Student: A glutamate sits beside a patch of leucines on the helices of our target, the flagellar secretion chaperone FliS from Chloroflexota. What does such a site want from a nanobody?

The target is: MKLPNPYQQYQATQIQTASTGELVLLLYDGAVRFLSRAQAALAERRLDDASADLVRAQEIVLELVAGLDLERGGALAANLRELYLFIYKTLLEANLRKDGTAIATALRLLEPVRSAWQAVVRGEAEAVQPARGGMVA

The starting nanobody is: EVQLVESGGGLVQAGESLRLSCAASGSRFLFILMGWYRQPPGKQREGVAAIDFPGKIKYAESVKGRFAISKANAKNTVYLQMNSLRPEDTAVYYCKVSQLRGDYWGQGTQVTVSS

Structure prediction before any mutation:
Amino acid sequence: MKLPNPYQQYQATQIQTASTGELVLLLYDGAVRFLSRAQAALAERRLDDASADLVRAQEIVLELVAGLDLERGGALAANLRELYLFIYKTLLEANLRKDGTAIATALRLLEPVRSAWQAVVRGEAEAVQPARGGMVA
Amino acid sequence: EVQLVESGGGLVQAGESLRLSCAASGSRFLFILMGWYRQPPGKQREGVAAIDFPGKIKYAESVKGRFAISKANAKNTVYLQMNSLRPEDTAVYYCKVSQLRGDYWGQGTQVTVSS
Repeated sequence: MKLPNPYQQYQATQIQTASTGELVLLLYDGAVRFLSRAQAALAERRLDDASADLVRAQEIVLELVAGLDLERGGALAANLRELYLFIYKTLLEANLRKDGTAIATALRLLEPVRSAWQAVVRGEAEAVQPARGGMVA
Repeated sequence: EVQLVESGGGLVQAGESLRLSCAASGSRFLFILMGWYRQPPGKQREGVAAIDFPGKIKYAESVKGRFAISKANAKNTVYLQMNSLRPEDTAVYYCKVSQLRGDYWGQGTQVTVSS
């Protein structure tokens, strides 16, 4: 009897434990999807659908806040928390006013943070150790 | 504080069906991934099926076409419909849910498929 190769099983099955970075990217992708759906719903005057999608995006932002490690993350975690809370408020106002411009603002704020996380996740998959402060460009 | 309640396991004959369910409670926050793993006798735990919160689904190759995962968002419940069961599907089946703060596992439910 041979034990299955864990790496081959991952590649064959595609079911694996997701890293924190991968979960964060799933949350960003979900937020973008629900916000885009909300914009489309507003353009078609489907206000209940837009509200439901905005609420789903708000839930995602709250999970992003809840996941921050303020003790280990220092100033970066504090800055992200402030950004996420601003986005959350922006989405609350977007839903209250049915304001597609506010949704676009939230999308614009999420994009660079998502890109930074994508780079971190790629770096973790590529290297044994992440870049250190003495070697940062 | 997350509680997982699994049900639906049991003894069945080859070719029959079972439906597992896993209800998750104890959190106000989103469950990012929900899924099923199994541990056959004397083997390592292996992934069976997973569904993420937007609804994207993945299956282990050995169960594609026979098993179907689904979820009821309003109930925070994930299901595994297991059709055309085979003796090699015999295992303890575990529910798993993921949040950024951690992964949570059920206690497991025994599925036994006899010839």

Tutor: That is target Glu63, next to Leu23, Leu26 and Leu27. All structures and binding outcomes here are predictions, with no measurements behind them. Numbering runs sequentially along each chain, not by an antibody scheme. Every edit is to the binder, and each mutant is compared with the parent sequence, the best design so far.

Student: In CDR1, Ile32 rests on those target leucines. Does I32M weaken or strengthen binding?

Tutor: It weakens predicted binding, so Ile32 stays. The mutant has no reliable pose to inspect, but flexible methionine may fit the patch less snugly than a branched side chain.

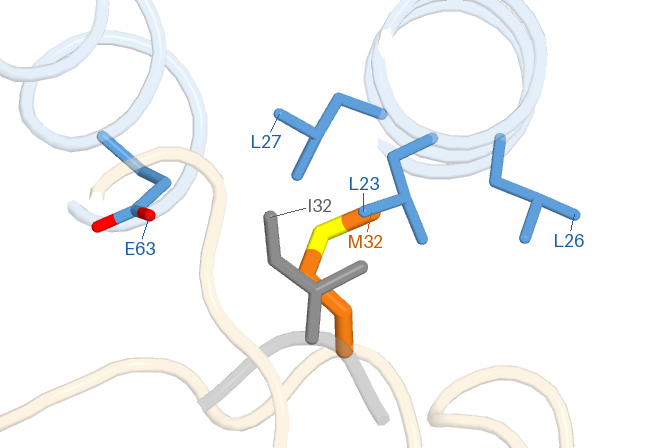
I32M is shown near target Leu23, Leu26, Leu27 and Glu63, with the old side chain gray, the new one orange and target residues blue. In every panel, a dashed line is a polar contact in that particular model; a bond that most other predictions lack is treated as absent in the text.

Student: Pro54 in CDR2 only grazes target Arg33. What is the expected outcome of P54F?

Tutor: Probably unchanged binding, so it isn't kept. Phenylalanine reaches target Leu26, Asp29, Gly30 and Arg33, but binder Phe29 loses target Glu63 and Ala66, and binder Phe53 loses target Leu27. Gains and losses may cancel.

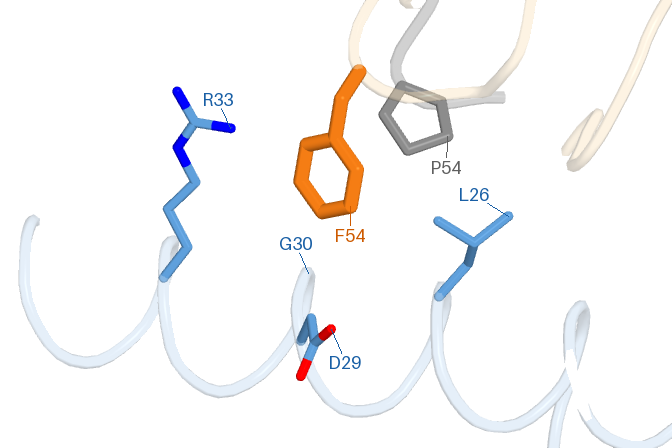
P54F is shown with target Leu26, Asp29, Gly30 and Arg33.

Student: Leu100 in CDR3 nestles among target Leu23, Val24, Leu27, Glu63, Leu64 and Gly67. Can you tell me whether L100A improves or worsens binding?

Tutor: It worsens it greatly in the prediction, and no convincing complex emerges. Alanine is probably too short to fill this largely greasy space between helices.

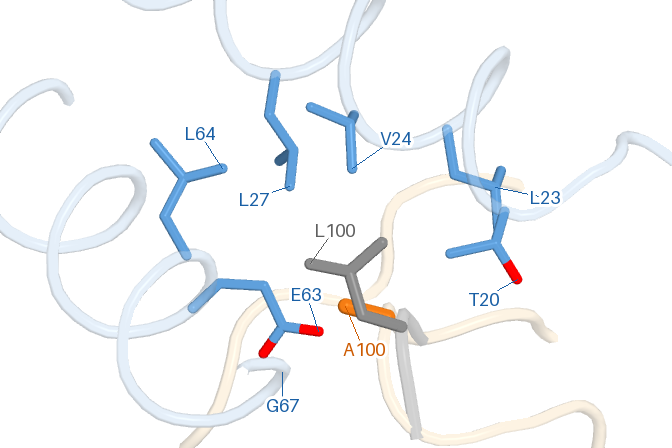
L100A is laid onto the parent's pose, among target Leu23, Val24, Leu27 and Leu64.

Student: Binder Leu33 brushes target Ala18 and Leu23, while binder Arg101 just reaches target Ala66. Does L33F+R101E render the binder less effective?

Tutor: Yes, it is predicted to be far less effective, with no dependable pose. The ring might crowd the interface, or the glutamate might repel target Glu63, but this mutant can't separate the two.

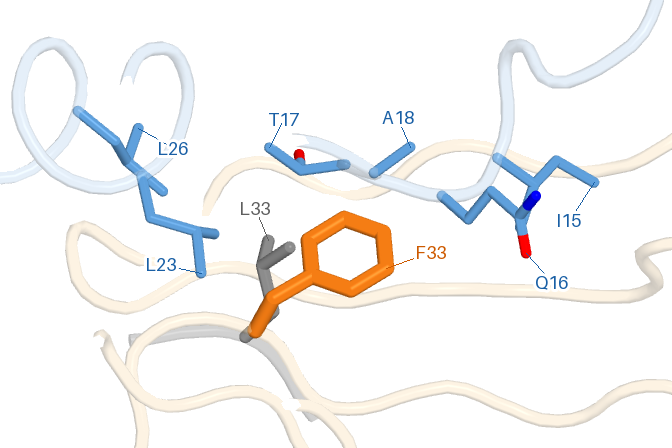
L33F is shown with target Ile15, Thr17, Ala18 and Leu23.

Student: Back to Leu100, seated against target Leu23, Val24 and Leu27. Would you be able to tell me whether L100R damages the interface?

Tutor: Yes, predicted binding suffers. The pose shifts, and arginine makes a salt bridge with target Glu63 and a hydrogen bond to the target's Ala66 backbone. It leaves the leucines, though, and the polar contacts apparently don't repay that loss.

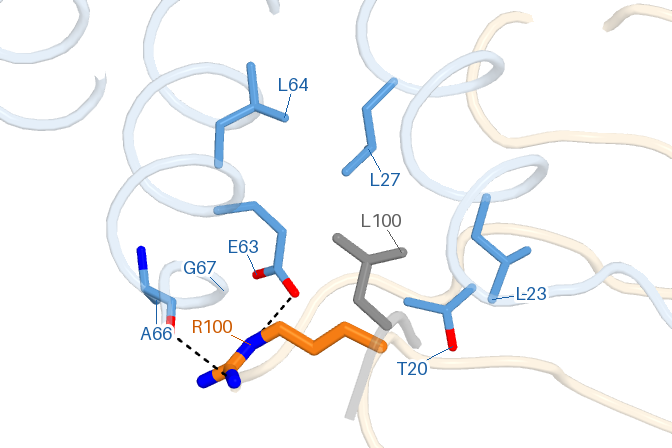
L100R is shown with target Leu23, Leu27, Glu63 and Ala66.

Student: Binder Leu30 leans on target Glu63, and binder Ser98 skims target Leu23. Is the L30I+S98D mutant going to bind worse?

Tutor: No, it is predicted to bind better, and it becomes the parent sequence. Ile30 touches target Leu27, Ile60 and Glu63, and its backbone hydrogen-bonds to that glutamate. Asp98 settles against target Leu23. Fuller hydrophobic coverage may explain the gain, though neither edit is tested alone.

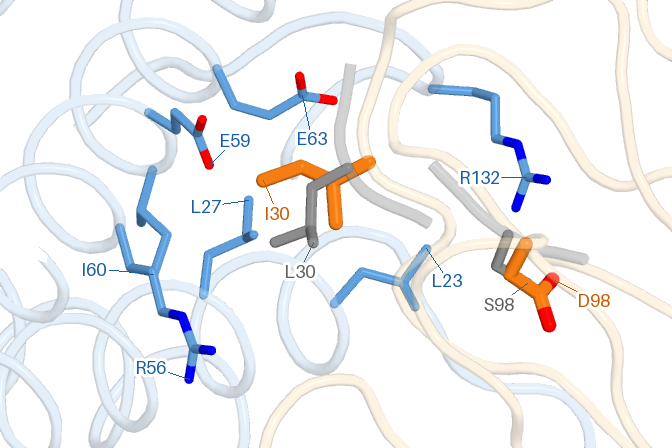
L30I+S98D is shown with target Leu23, Leu27, Ile60 and Glu63.

Student: With Ile30 now against target Leu27, Ile60 and Glu63, does I30Q weaken or strengthen binding?

Tutor: It weakens it, as modelled. Glutamine keeps the backbone hydrogen bond to target Glu63 but loses the packing, which suggests that the nonpolar side chain itself matters. Ile30 stays.

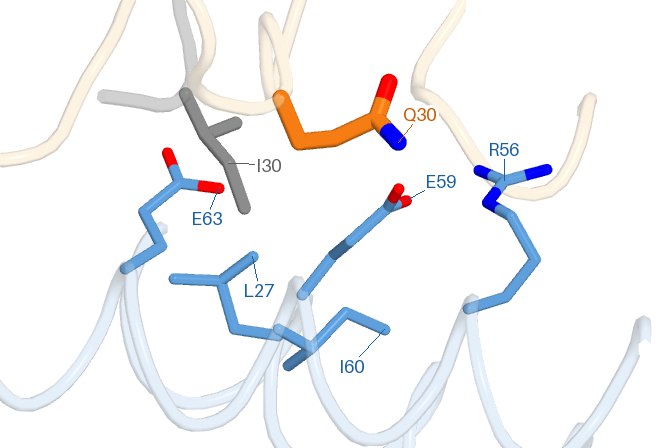
I30Q is shown with target Leu27, Ile60 and Glu63.

Student: In this parent sequence, Phe53 contacts target Ile60, and Leu100 contacts target Leu23, Val24 and Leu27. What should we expect from F53M+L100I?

Tutor: Probably diminished binding, according to the prediction. Met53 adds target Leu27 and Gly30, but Ile100 loses target Leu23. The pose shifts, and binder Ile30 gives up its hydrogen bond to target Glu63. Either change of shape could be unseating the loops, and neither is kept.

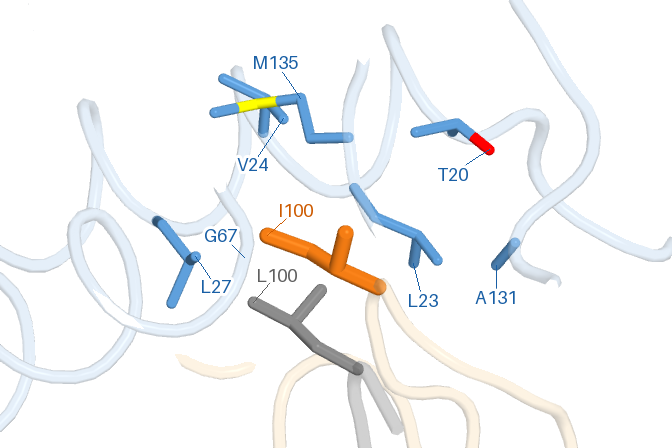
L100I is shown with target Leu23, Val24 and Leu27.

Student: Pro54 lies at the fringe of target Gly30 and Arg33. Does P54L improve or worsen binding?

Tutor: It improves predicted binding greatly, giving a new parent sequence. Leucine lies against target Gly30 and Phe34, and its backbone hydrogen-bonds to target Arg33. The pose shifts, and binder Phe53 gains target Leu26. Glycine leaves room on the helix surface, which leucine may fit better than the bulkier phenylalanine, although that was tried in an earlier parent.

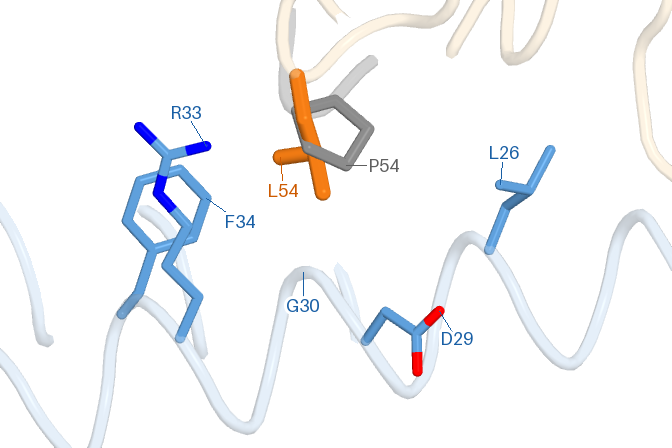
P54L is shown with target Gly30, Arg33 and Phe34.

Student: Leu33 still only brushes target Ala18 and Leu23, while Leu100 meets target Leu23, Val24, Leu27 and Gly67. Does L33T+L100D make the binder less effective?

Tutor: Yes, far less in the prediction, which finds no trustworthy pose. Burying aspartate among leucines is probably costly, in line with the other replacements of Leu100, but L33T may contribute.

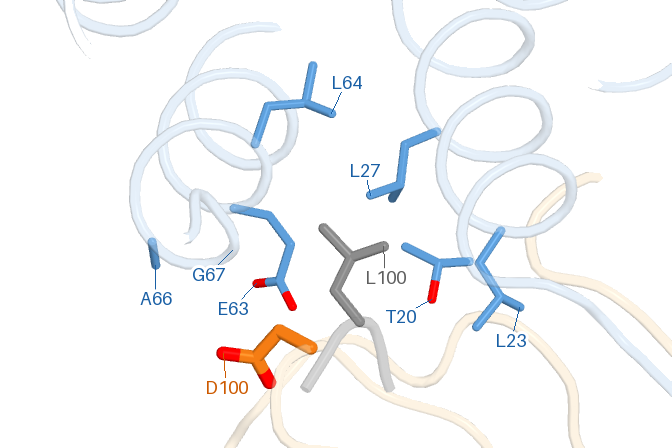
L100D is laid onto the parent's pose, near target Leu23, Leu27, Glu63 and Gly67.

Student: Binder Phe29 lies on target Glu63 and Ala66, and binder Tyr59 hardly reaches target Val136. Does F29V+Y59I damage the interface?

Tutor: No, binding is expected to hold, and the parent sequence stands. Val29 moves to target Glu59, and Ile59 has no lasting contact. The backbone hydrogen bonds from binder Ile30 and Leu54 disappear, but binder Arg28 gains a salt bridge with target Glu63, which may compensate.

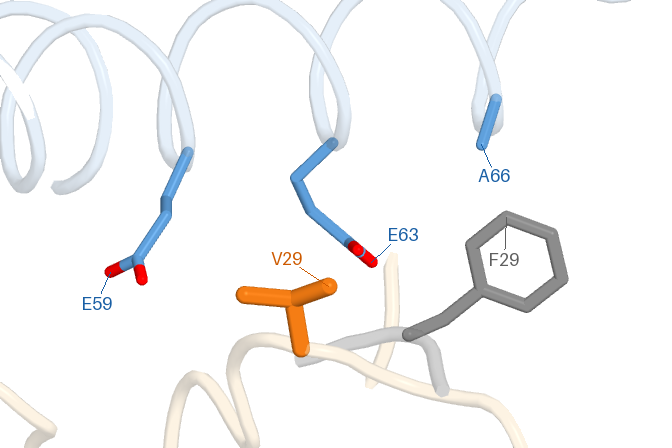
F29V is shown with target Glu59, Glu63 and Ala66.

Student: Arg101 now hydrogen-bonds to the backbone of target Ala66. Is the R101M mutant going to bind worse?

Tutor: No, about equally by prediction, so it isn't adopted. Methionine only skims target Glu63, Ala66 and Gly67. The lost hydrogen bond is probably worth little at the rim, where water can take its place.

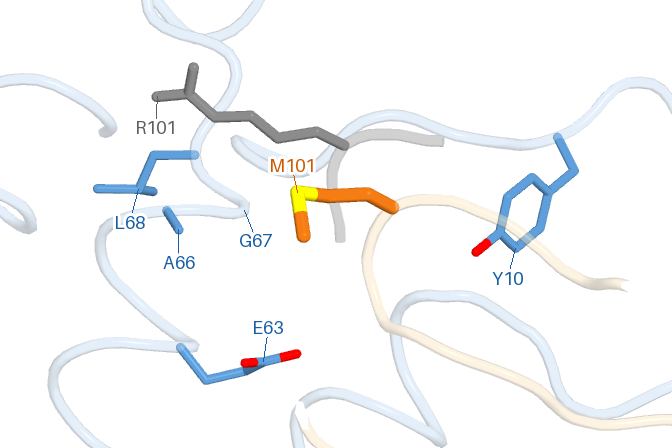
R101M is shown with target Glu63, Ala66 and Gly67.

Student: Phe29 still rests on target Glu63 and Ala66, while binder Lys56 has no stable partner on the target. Does F29H+K56S weaken or strengthen binding?

Tutor: It strengthens computed binding, and both edits join the parent sequence. His29 sits against target Glu63 and hydrogen-bonds to it, Ser56 makes no regular contact, and binder Leu54 gains target Asp29. A polar ring plausibly suits the glutamate, though an indirect effect of K56S can't be excluded.

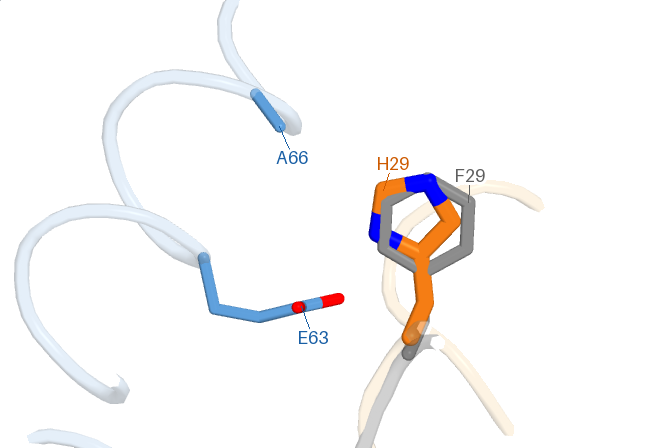
F29H is shown with target Glu63 and Ala66.

Student: Binder Asp52 presses on target Leu26, and binder Lys96 lightly touches target Thr17. What is the expected outcome of D52F+K96N?

Tutor: Sharply diminished binding is predicted. With no credible pose, contacts can't explain it. Phenylalanine may be too large at position 52, or losing the lysine may disturb the base of CDR3.

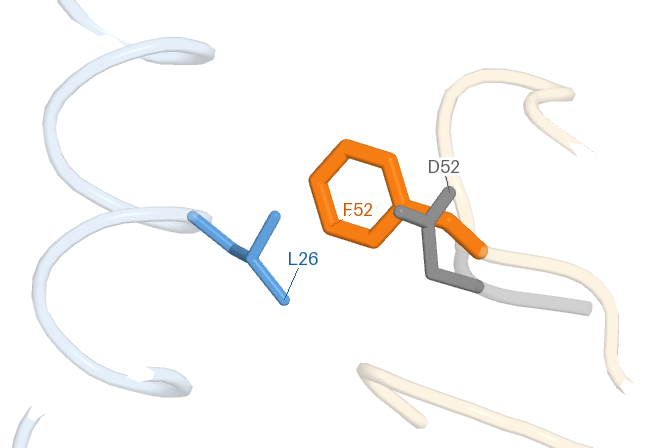
D52F is shown with target Leu26.

Student: Asp98 touches target Leu23, and Arg101 now just grazes target Ala66. Can you tell me whether D98S+R101Q improves or worsens binding?

Tutor: Neither; the prediction looks neutral, so the parent sequence stays. Ser98 still meets target Leu23, Gln101 hydrogen-bonds to target Glu63, and binder Lys96 bonds to target Thr17. This hints that L30I mattered more than S98D earlier, although the new bonds could mask a loss.

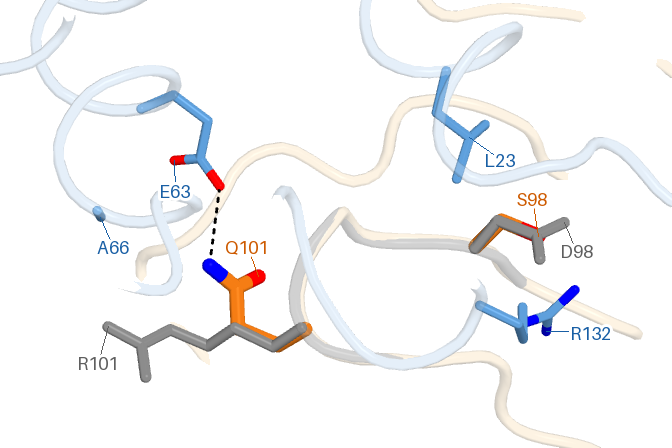
D98S+R101Q is shown with target Leu23, Glu63 and Ala66.

Student: Ile32 spans target Leu23, Leu26 and Leu27, and Ser56 has no consistent contact. Does I32L+S56G render the binder less effective?

Tutor: No, it is modelled as about equally effective, and isn't kept. In a shifted pose, Leu32 holds target Leu23 and Leu27, while binder Leu54 picks up target Leu26. Gly56 stays out of contact. Another branched side chain seems acceptable at 32, perhaps because the patch remains covered.

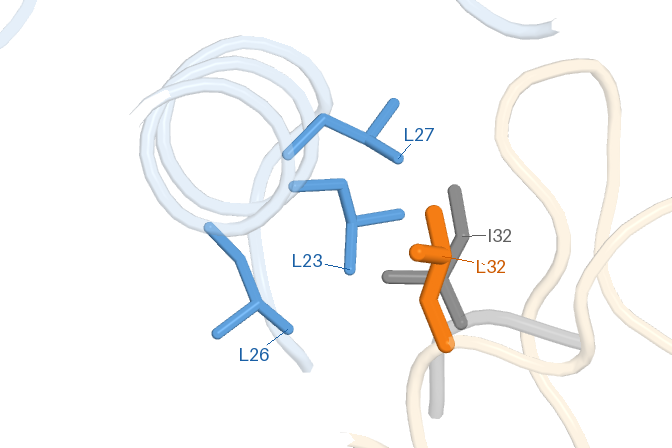
I32L is shown with target Leu23, Leu26 and Leu27.

Student: Which design comes out best overall?

Tutor: The one carrying F29H+L30I+P54L+K56S+S98D. It is predicted to bind far better than the starting nanobody, and its interface is modelled with confidence.

Its sequence is: EVQLVESGGGLVQAGESLRLSCAASGSRHIFILMGWYRQPPGKQREGVAAIDFLGSIKYAESVKGRFAISKANAKNTVYLQMNSLRPEDTAVYYCKVDQLRGDYWGQGTQVTVSS

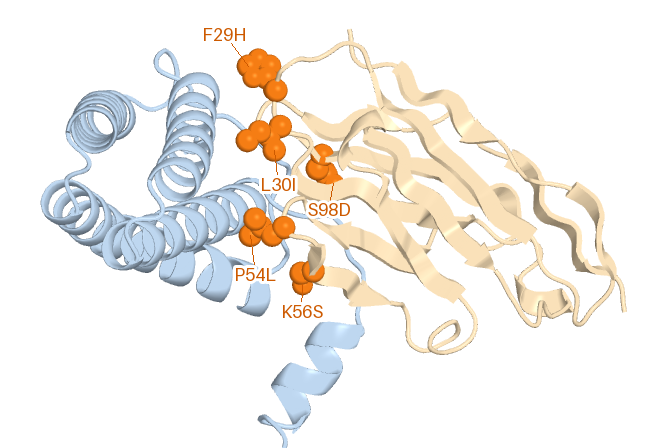
The final complex has the target in pale blue and the binder in pale orange, with side chains that differ from the start as orange spheres.

Student: So what does this target want from a binder?

Tutor: The predictions favor well-fitted nonpolar side chains over its helices. Binder Leu100 sits among target Leu23, Val24, Leu27 and Leu64, and every mutant replacing it fares worse. Binder Ile30, Ile32 and Phe53 together cover target Leu23, Leu26, Leu27 and Ile60. Leucine at 54, against target Gly30 and Phe34, gives the clearest gain from a single edit.

Around that core, they favor hydrogen bonds to target Glu63, from binder His29 and the backbone of Ile30, and to target Arg33, from the backbone of binder Leu54. Binder positions 56, 59, 98 and 101 tolerate some change.

They argue against small or charged residues at binder position 100, even with a salt bridge on offer, and against glutamine at 30 or methionine at 32. Aromatic bulk at 33 or 52 also deserves caution, though that evidence comes only from paired edits.